# An antibody Fv against ribosomal protein uS19

The binder covered a patch of strands, with neighbouring loops and a short helix, on small ribosomal subunit protein uS19 from Pelobacter propionicus. All structures and outcomes here were computed, and none was tested by experiment.

Target sequence: MARSIKKGPFIDEHLAKKVLAEGPNSKKIIKTWSRRSTITPDFIGLSFAVHNGRKFVPVYVTENMVGHKLGEFSPTRTFHGHAADRKSKAKR

Starting Fv: VH: QVQLVQSGAEVKKPGASVKVSCKAFGYTFTGYDMHWVRQAPGQGLEWVGWIMPSDGKTNYAQKFQGRVTMTRDTSISTAYMELSRLRSDDTAVYYCARTEDGSTALGIWGQGTMVTVSS VL: DIQMTQSPSSVSASVGDRVTIACRASESDIMFLNWYQQRPGKAPQLLIYAVDNLESGVPSRFSGSGSGTDFTLTINSLQPEDFATYYCQQGDSAPSTFGGGTKLEIK

Numbering is sequential along each chain and follows no antibody scheme. At the start, target Y60 lay at the centre of the site, hydrogen bonded to heavy D33, paired backbone to backbone with heavy G102 and flanked by heavy T104. Light M31 and F32 covered a largely nonpolar patch around target I29 and P58, while heavy G31 and Y32 met the polar stretch from target T62 to N64.

## 1. Heavy G102→A/S103→T

With heavy G102→A/S103→T in place, predicted binding fell sharply. In CDR-H3, heavy G102 had bonded to the backbone of target Y60, while heavy S103 only grazed that residue. The variant could not be placed reliably. The backbone pairing may need glycine's small size or flexibility, though this step did not separate the changes.

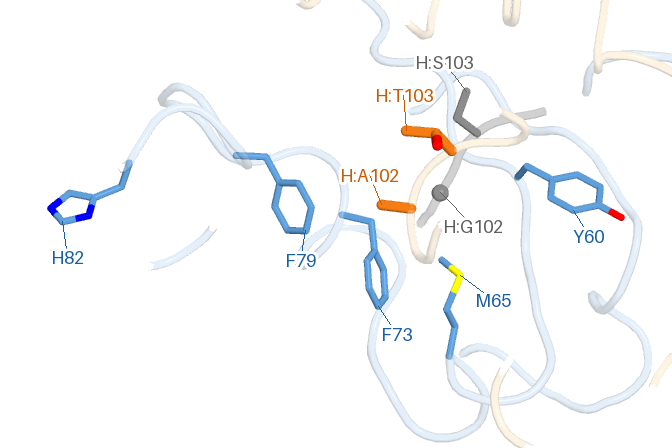
Heavy G102→A/S103→T near target Y60, M65 and F73, with old side chains gray, new ones orange and target residues blue. Throughout, dashed lines are the polar contacts of just the one model drawn; the discussion ignores those that don't recur across predictions.

## 2. Heavy S103→F/T104→F

For heavy S103→F/T104→F, predicted affinity was severely compromised. Heavy T104 had rested against target Y60, with heavy S103 at the edge of that contact. No dependable binding mode emerged, perhaps because two adjacent rings were too bulky for this part of CDR-H3.

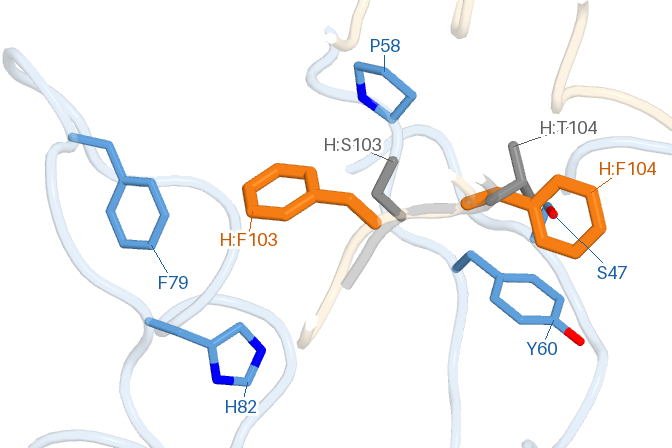
Heavy S103→F/T104→F laid onto the earlier design's pose, near target S47, P58 and Y60.

## 3. Heavy G102→M

For the heavy G102→M variant, modelled binding deteriorated greatly. Glycine had paired with the backbone of target Y60, whereas methionine left the complex uncertain. Together with step 1, this suggested that the close approach to the target strand leaves little room for a side chain.

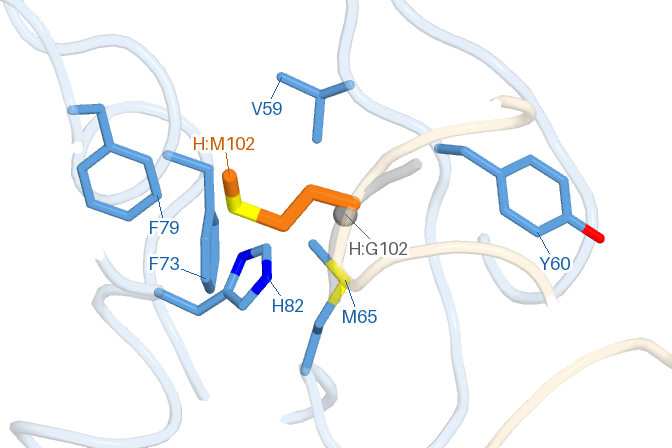
Heavy G102→M beside target V59, Y60, M65 and F73.

## 4. Light F32→Y

The light F32→Y variant was predicted to be a far worse binder than the best design so far, still the starting Fv. This CDR-L1 phenylalanine had nestled against target I29, S47, P58, V59 and Y60. Tyrosine gave no trustworthy placement, possibly because its hydroxyl was costly to bury on this mostly nonpolar patch.

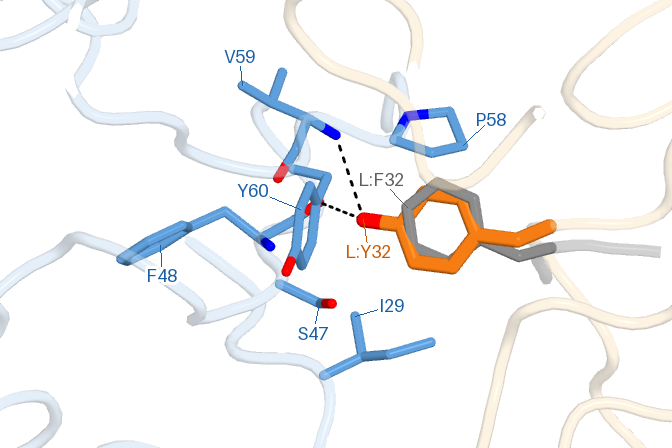
Light F32→Y among target I29, S47, F48, P58 and Y60.

## 5. Light F32→W

With light F32→W in place, predicted binding fell, though less steeply than with tyrosine. The phenylalanine's contacts around target I29 and P58 again gave way to an uncertain arrangement. Aromatic character alone seemed insufficient, and the site probably suited the size and nonpolar edge of phenylalanine.

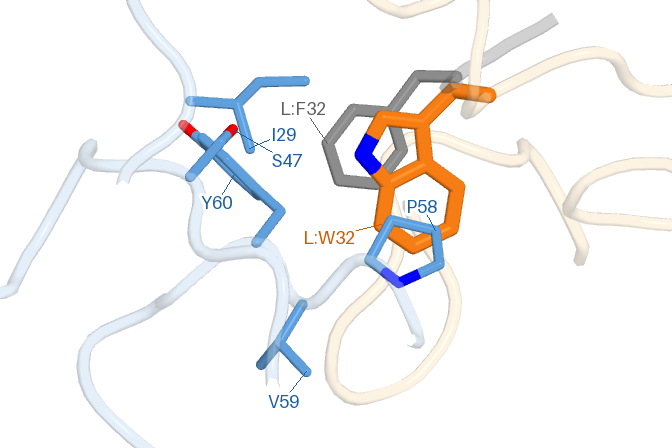
Light F32→W among target I29, S47, P58, V59 and Y60.

## 6. Heavy D101→I

For heavy D101→I, predicted affinity improved. The CDR-H3 aspartate had hydrogen bonded to target N64, whereas isoleucine lay against target N64, M65, F73, H82 and D85. Covering the hydrophobic methionine and phenylalanine plausibly outweighed the lost bond.

Elsewhere, heavy V2 reached target S88 and heavy Y32 bonded to target D85. The heavy G31 backbone gained a hydrogen bond to target N64 and lost one to target E63. The change was carried forward.

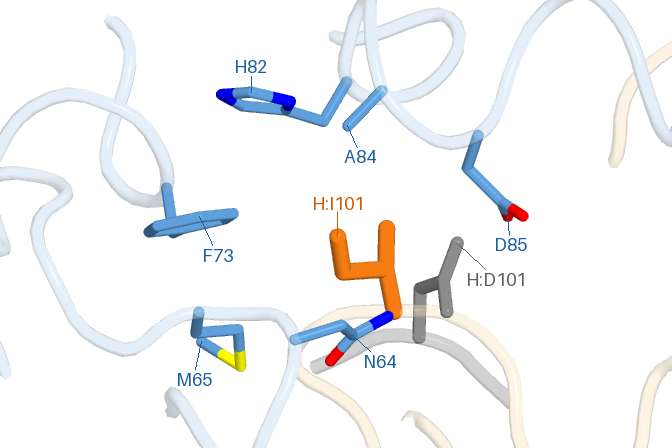
Heavy D101→I with target N64, M65, F73, H82 and D85.

## 7. Heavy T30→A/E100→Q

For the heavy T30→A/E100→Q variant, computed binding persisted about unchanged. Heavy position 30 only brushed target E63 with either side chain. Heavy E100 had formed salt bridges with target K89 and R92 but also sat near the like charge of target D85, and glutamine kept no lasting contact. Lost attraction and relieved repulsion may have cancelled. Neither change was kept.

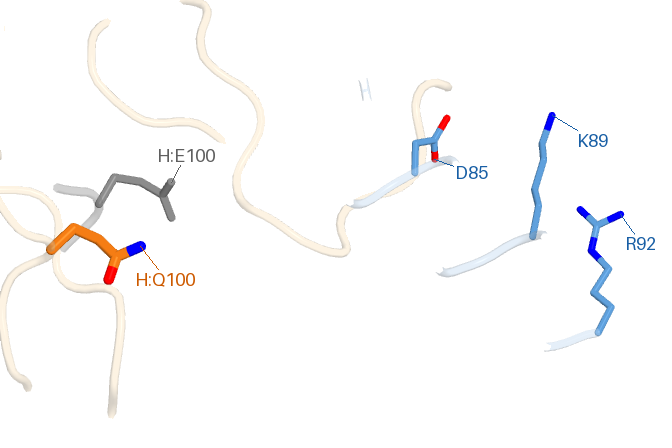
Heavy E100→Q with target D85, K89 and R92.

## 8. Heavy G31→E/S54→Y

The heavy G31→E/S54→Y variant was predicted to bind far worse than the best design so far. The backbone of heavy G31 had bonded to target T62 and N64, and heavy S54 in CDR-H2 had skimmed target E63. The variant found no convincing position. Added bulk, or a new negative charge near target E63, could have been responsible.

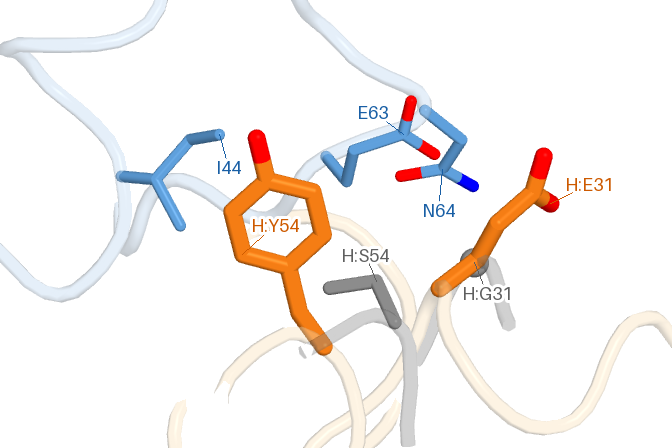
Heavy G31→E/S54→Y near target I44, E63 and N64.

## 9. Heavy I101→L/light A94→P

With heavy I101→L/light A94→P in place, predicted binding rose. Leucine kept contact with target M65, F73 and D85 but gave up N64 and H82. Light position 94, in CDR-L3, stayed in marginal contact with target K27. Heavy E100 and light E55 lost salt bridges to target K89, and light F32 drew away from target S47.

These losses did not explain the gain. Leucine may have fitted better, or proline may have stiffened its loop. Both changes were carried forward.

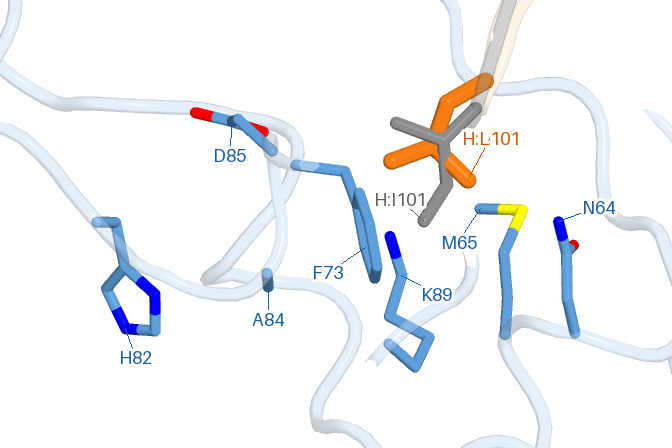
Heavy I101→L with target N64, M65, F73, H82 and D85.

## 10. Heavy G31→E/D33→G/L101→N/light F32→A

For heavy G31→E/D33→G/L101→N/light F32→A, predicted affinity was badly compromised. The changes removed the heavy D33 side chain that bonded to target Y60, put a polar amide where leucine had covered target M65 and F73, and deleted the ring beside target I29 and P58. They also replaced the glycine next to target T62. No reliable complex resulted, and no single change could be blamed.

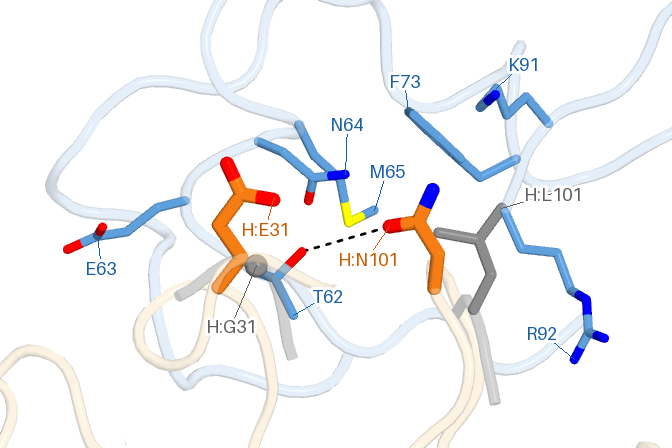
Heavy G31→E/L101→N near target T62, E63, N64, M65 and F73.

## 11. Heavy D33→W

For the heavy D33→W variant, expected binding deteriorated sharply. This CDR-H1 aspartate had both leaned on target Y60 and hydrogen bonded to it, while the tryptophan variant had no well-defined placement. A large indole cannot accept a hydrogen bond as a carboxylate does, and it probably crowded the tyrosine too.

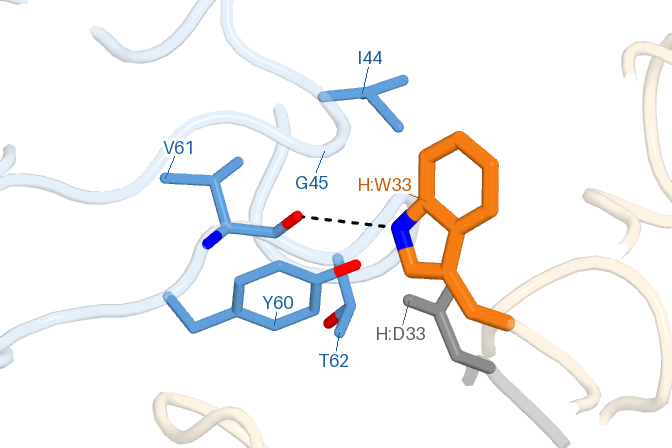
Heavy D33→W near target I44, G45, Y60 and T62.

## 12. Heavy S103→G

The heavy S103→G variant was a worse predicted binder than the best design so far. Both residues made only faint contact with target Y60, and light F32 regained target S47, so the contacts offered no explanation. A second glycine beside heavy G102 may have made CDR-H3 too flexible.

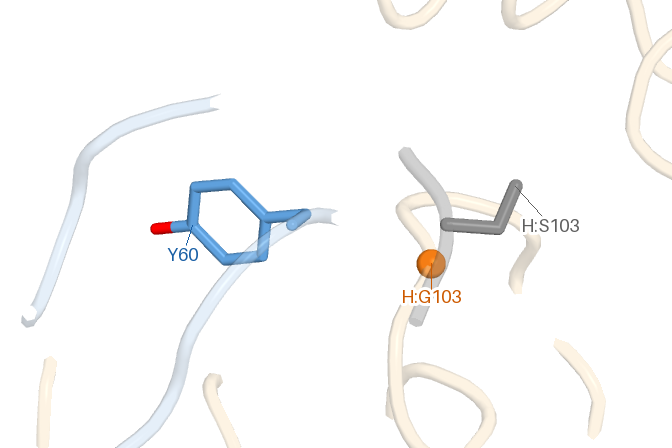
Heavy S103→G beside target Y60.

## 13. Heavy D55→S/T99→N/S103→N/light D92→N

With heavy D55→S/T99→N/S103→N/light D92→N in place, predicted binding rose. Heavy position 55 still had no stable target contact, heavy N99 newly grazed target Y60 and T62, and heavy N103 brushed Y60 as serine had. Light D92 had pressed against target I29, whereas asparagine touched I29 and S47 only faintly.

Packing was gained between heavy S54 and target E63, light F32 and target S47, and light S93 and target K27. Removing a charge beside hydrophobic target I29 might have helped, but no change was tested alone. All four were carried forward.

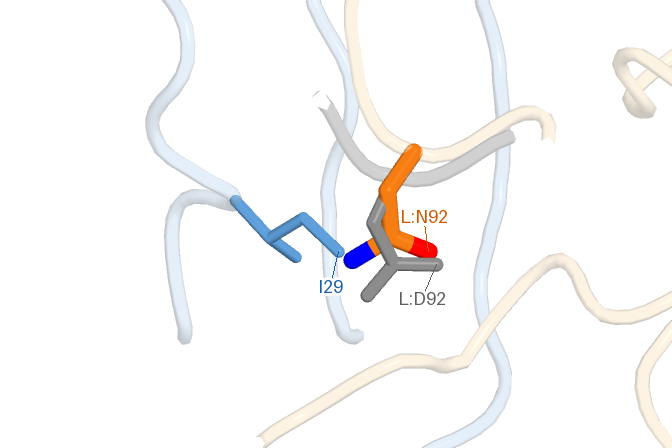
Light D92→N beside target I29.

## 14. Heavy I108→D

For heavy I108→D, predicted affinity was essentially unaltered. Neither residue at this position near the base of CDR-H3 engaged the target consistently, so the new charge apparently found no partner. The change was not kept.

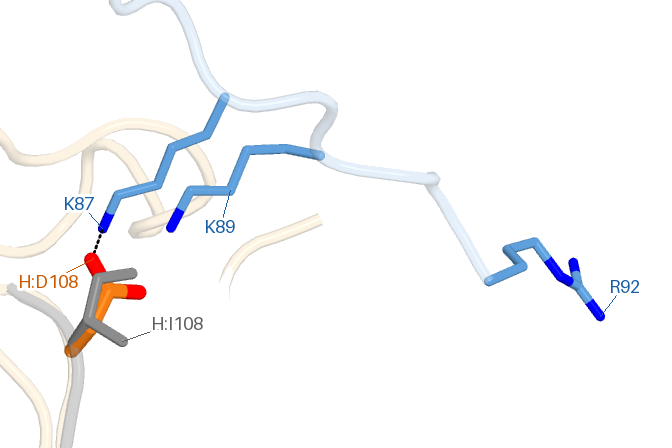
Heavy I108→D with target K87, K89 and R92.

## 15. Heavy L101→E/T104→L

For the heavy L101→E/T104→L variant, modelled binding deteriorated. Glutamate hydrogen bonded to target N64 and H82 and lay against F73, G81 and H82, but lost leucine's contact with target M65. Heavy L104 rested on target Y60 as threonine had, and heavy G31 traded a backbone hydrogen bond to target N64 for one to E63.

The new bonds may not have repaid the cost of putting a charge on a hydrophobic patch. That reading agreed with step 6, although heavy T104→L could also have contributed.

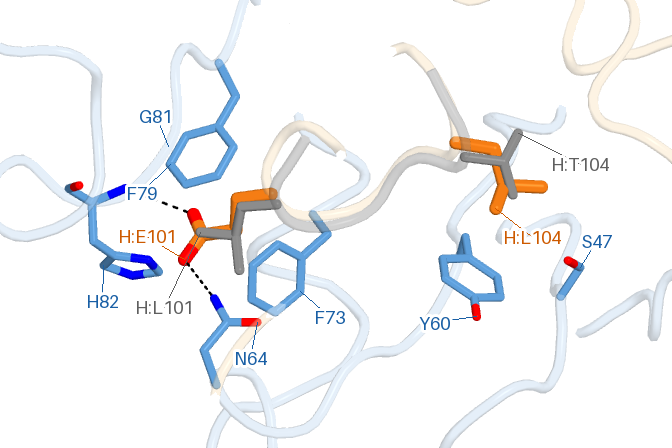
Heavy L101→E/T104→L with target Y60, N64, F73, G81 and H82.

## 16. Heavy Y27→N/Y32→N/D33→Y/light M31→T

The heavy Y27→N/Y32→N/D33→Y/light M31→T variant was expected to bind far worse than the best design so far. Heavy Y27 had made no regular contact, but heavy Y32 had met target N64, heavy D33 had bonded to target Y60, and light M31 had spanned target I29, A49, F56 and P58. The new contacts could not be established. Another large ring at heavy 33 and the shorter reach of threonine at light 31 were both plausible causes.

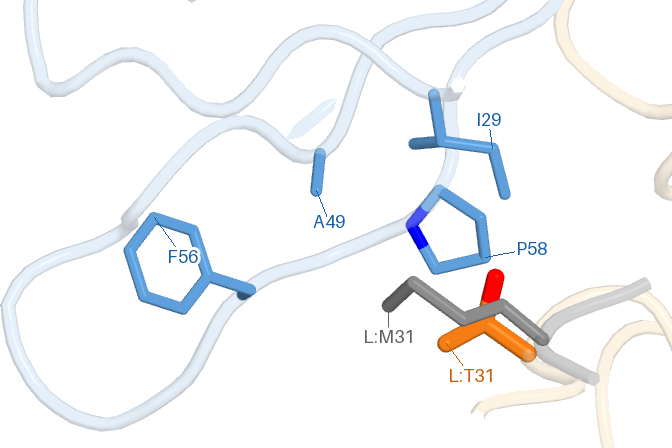
Light M31→T laid onto the earlier design's pose, with target I29, A49, F56 and P58.

## 17. Heavy Y32→N/S55→R

With heavy Y32→N/S55→R in place, predicted binding stayed about level. Asparagine replaced the tyrosine's packing against target N64 with a hydrogen bond. Arginine, unlike serine, reached target I44 and formed a salt bridge with target E63. Heavy K57 also bonded to target N25, and the light P94 backbone to target K27. These polar contacts may have done little more than replace bonds to water. Neither change was kept.

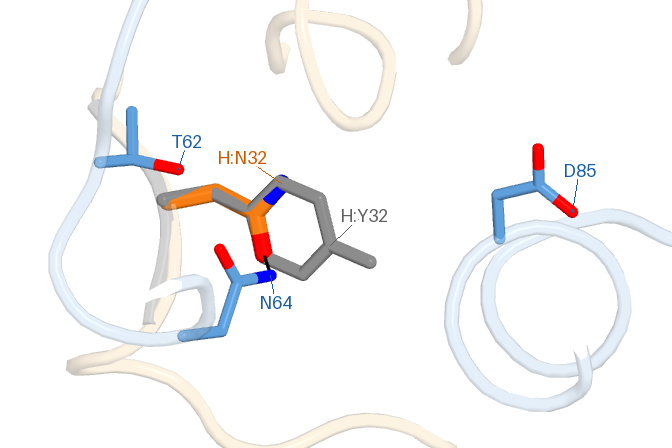
Heavy Y32→N with target T62, N64 and D85.

## 18. Heavy I108→D/light E55→Q

For heavy I108→D/light E55→Q, computed affinity was about unaltered. Neither heavy 108 nor light 55, in CDR-L2, held a persistent target contact before or after, which was consistent with the neutral result. These changes were also left out.

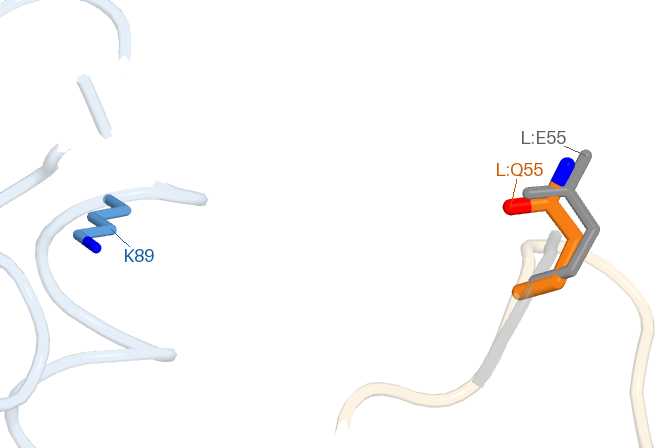
Light E55→Q with target K89.

## The final design

The best design overall came from step 13 and was predicted to bind far better than the start. It carried heavy D55→S/T99→N/D101→L/S103→N and light D92→N/A94→P, and its interface was modelled with confidence.

Final Fv: VH: QVQLVQSGAEVKKPGASVKVSCKAFGYTFTGYDMHWVRQAPGQGLEWVGWIMPSSGKTNYAQKFQGRVTMTRDTSISTAYMELSRLRSDDTAVYYCARNELGNTALGIWGQGTMVTVSS VL: DIQMTQSPSSVSASVGDRVTIACRASESDIMFLNWYQQRPGKAPQLLIYAVDNLESGVPSRFSGSGSGTDFTLTINSLQPEDFATYYCQQGNSPPSTFGGGTKLEIK

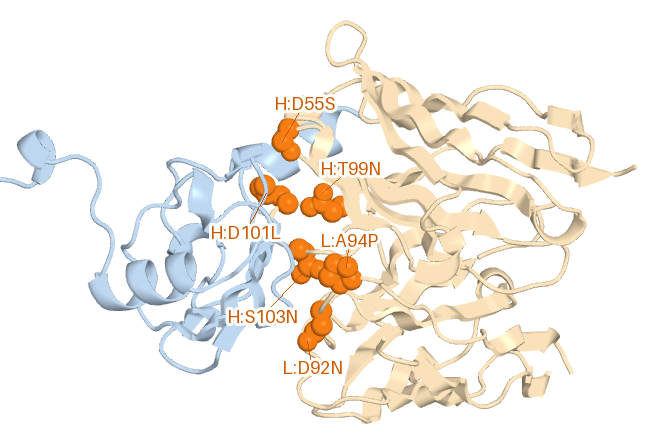
The whole final complex, with the target pale blue, the binder pale orange and side chains that differ from the start as orange spheres.

## What this target wants from a binder

The predictions favored small residues around target Y60: glycine at heavy 102 for backbone pairing, aspartate at heavy 33 for a hydrogen bond and, less certainly, threonine at heavy 104. Hydrophobic contacts flanked this centre, with leucine or isoleucine at heavy 101 over target M65 and F73, and phenylalanine at light 32 against target I29 and P58 to Y60. Light M31 extended that nonpolar cover, and heavy G31 supplied backbone bonds to target T62 and N64, although neither was changed alone.

The predictions disfavored a side chain at heavy 102, a large ring at heavy 33, tyrosine or tryptophan at light 32, an acidic residue at heavy 101 and glycine at heavy 103. Heavy positions 30, 32, 55, 100 and 108 and light 55 tolerated change, but extra hydrogen bonds and salt bridges at the rim did not reliably raise predicted affinity.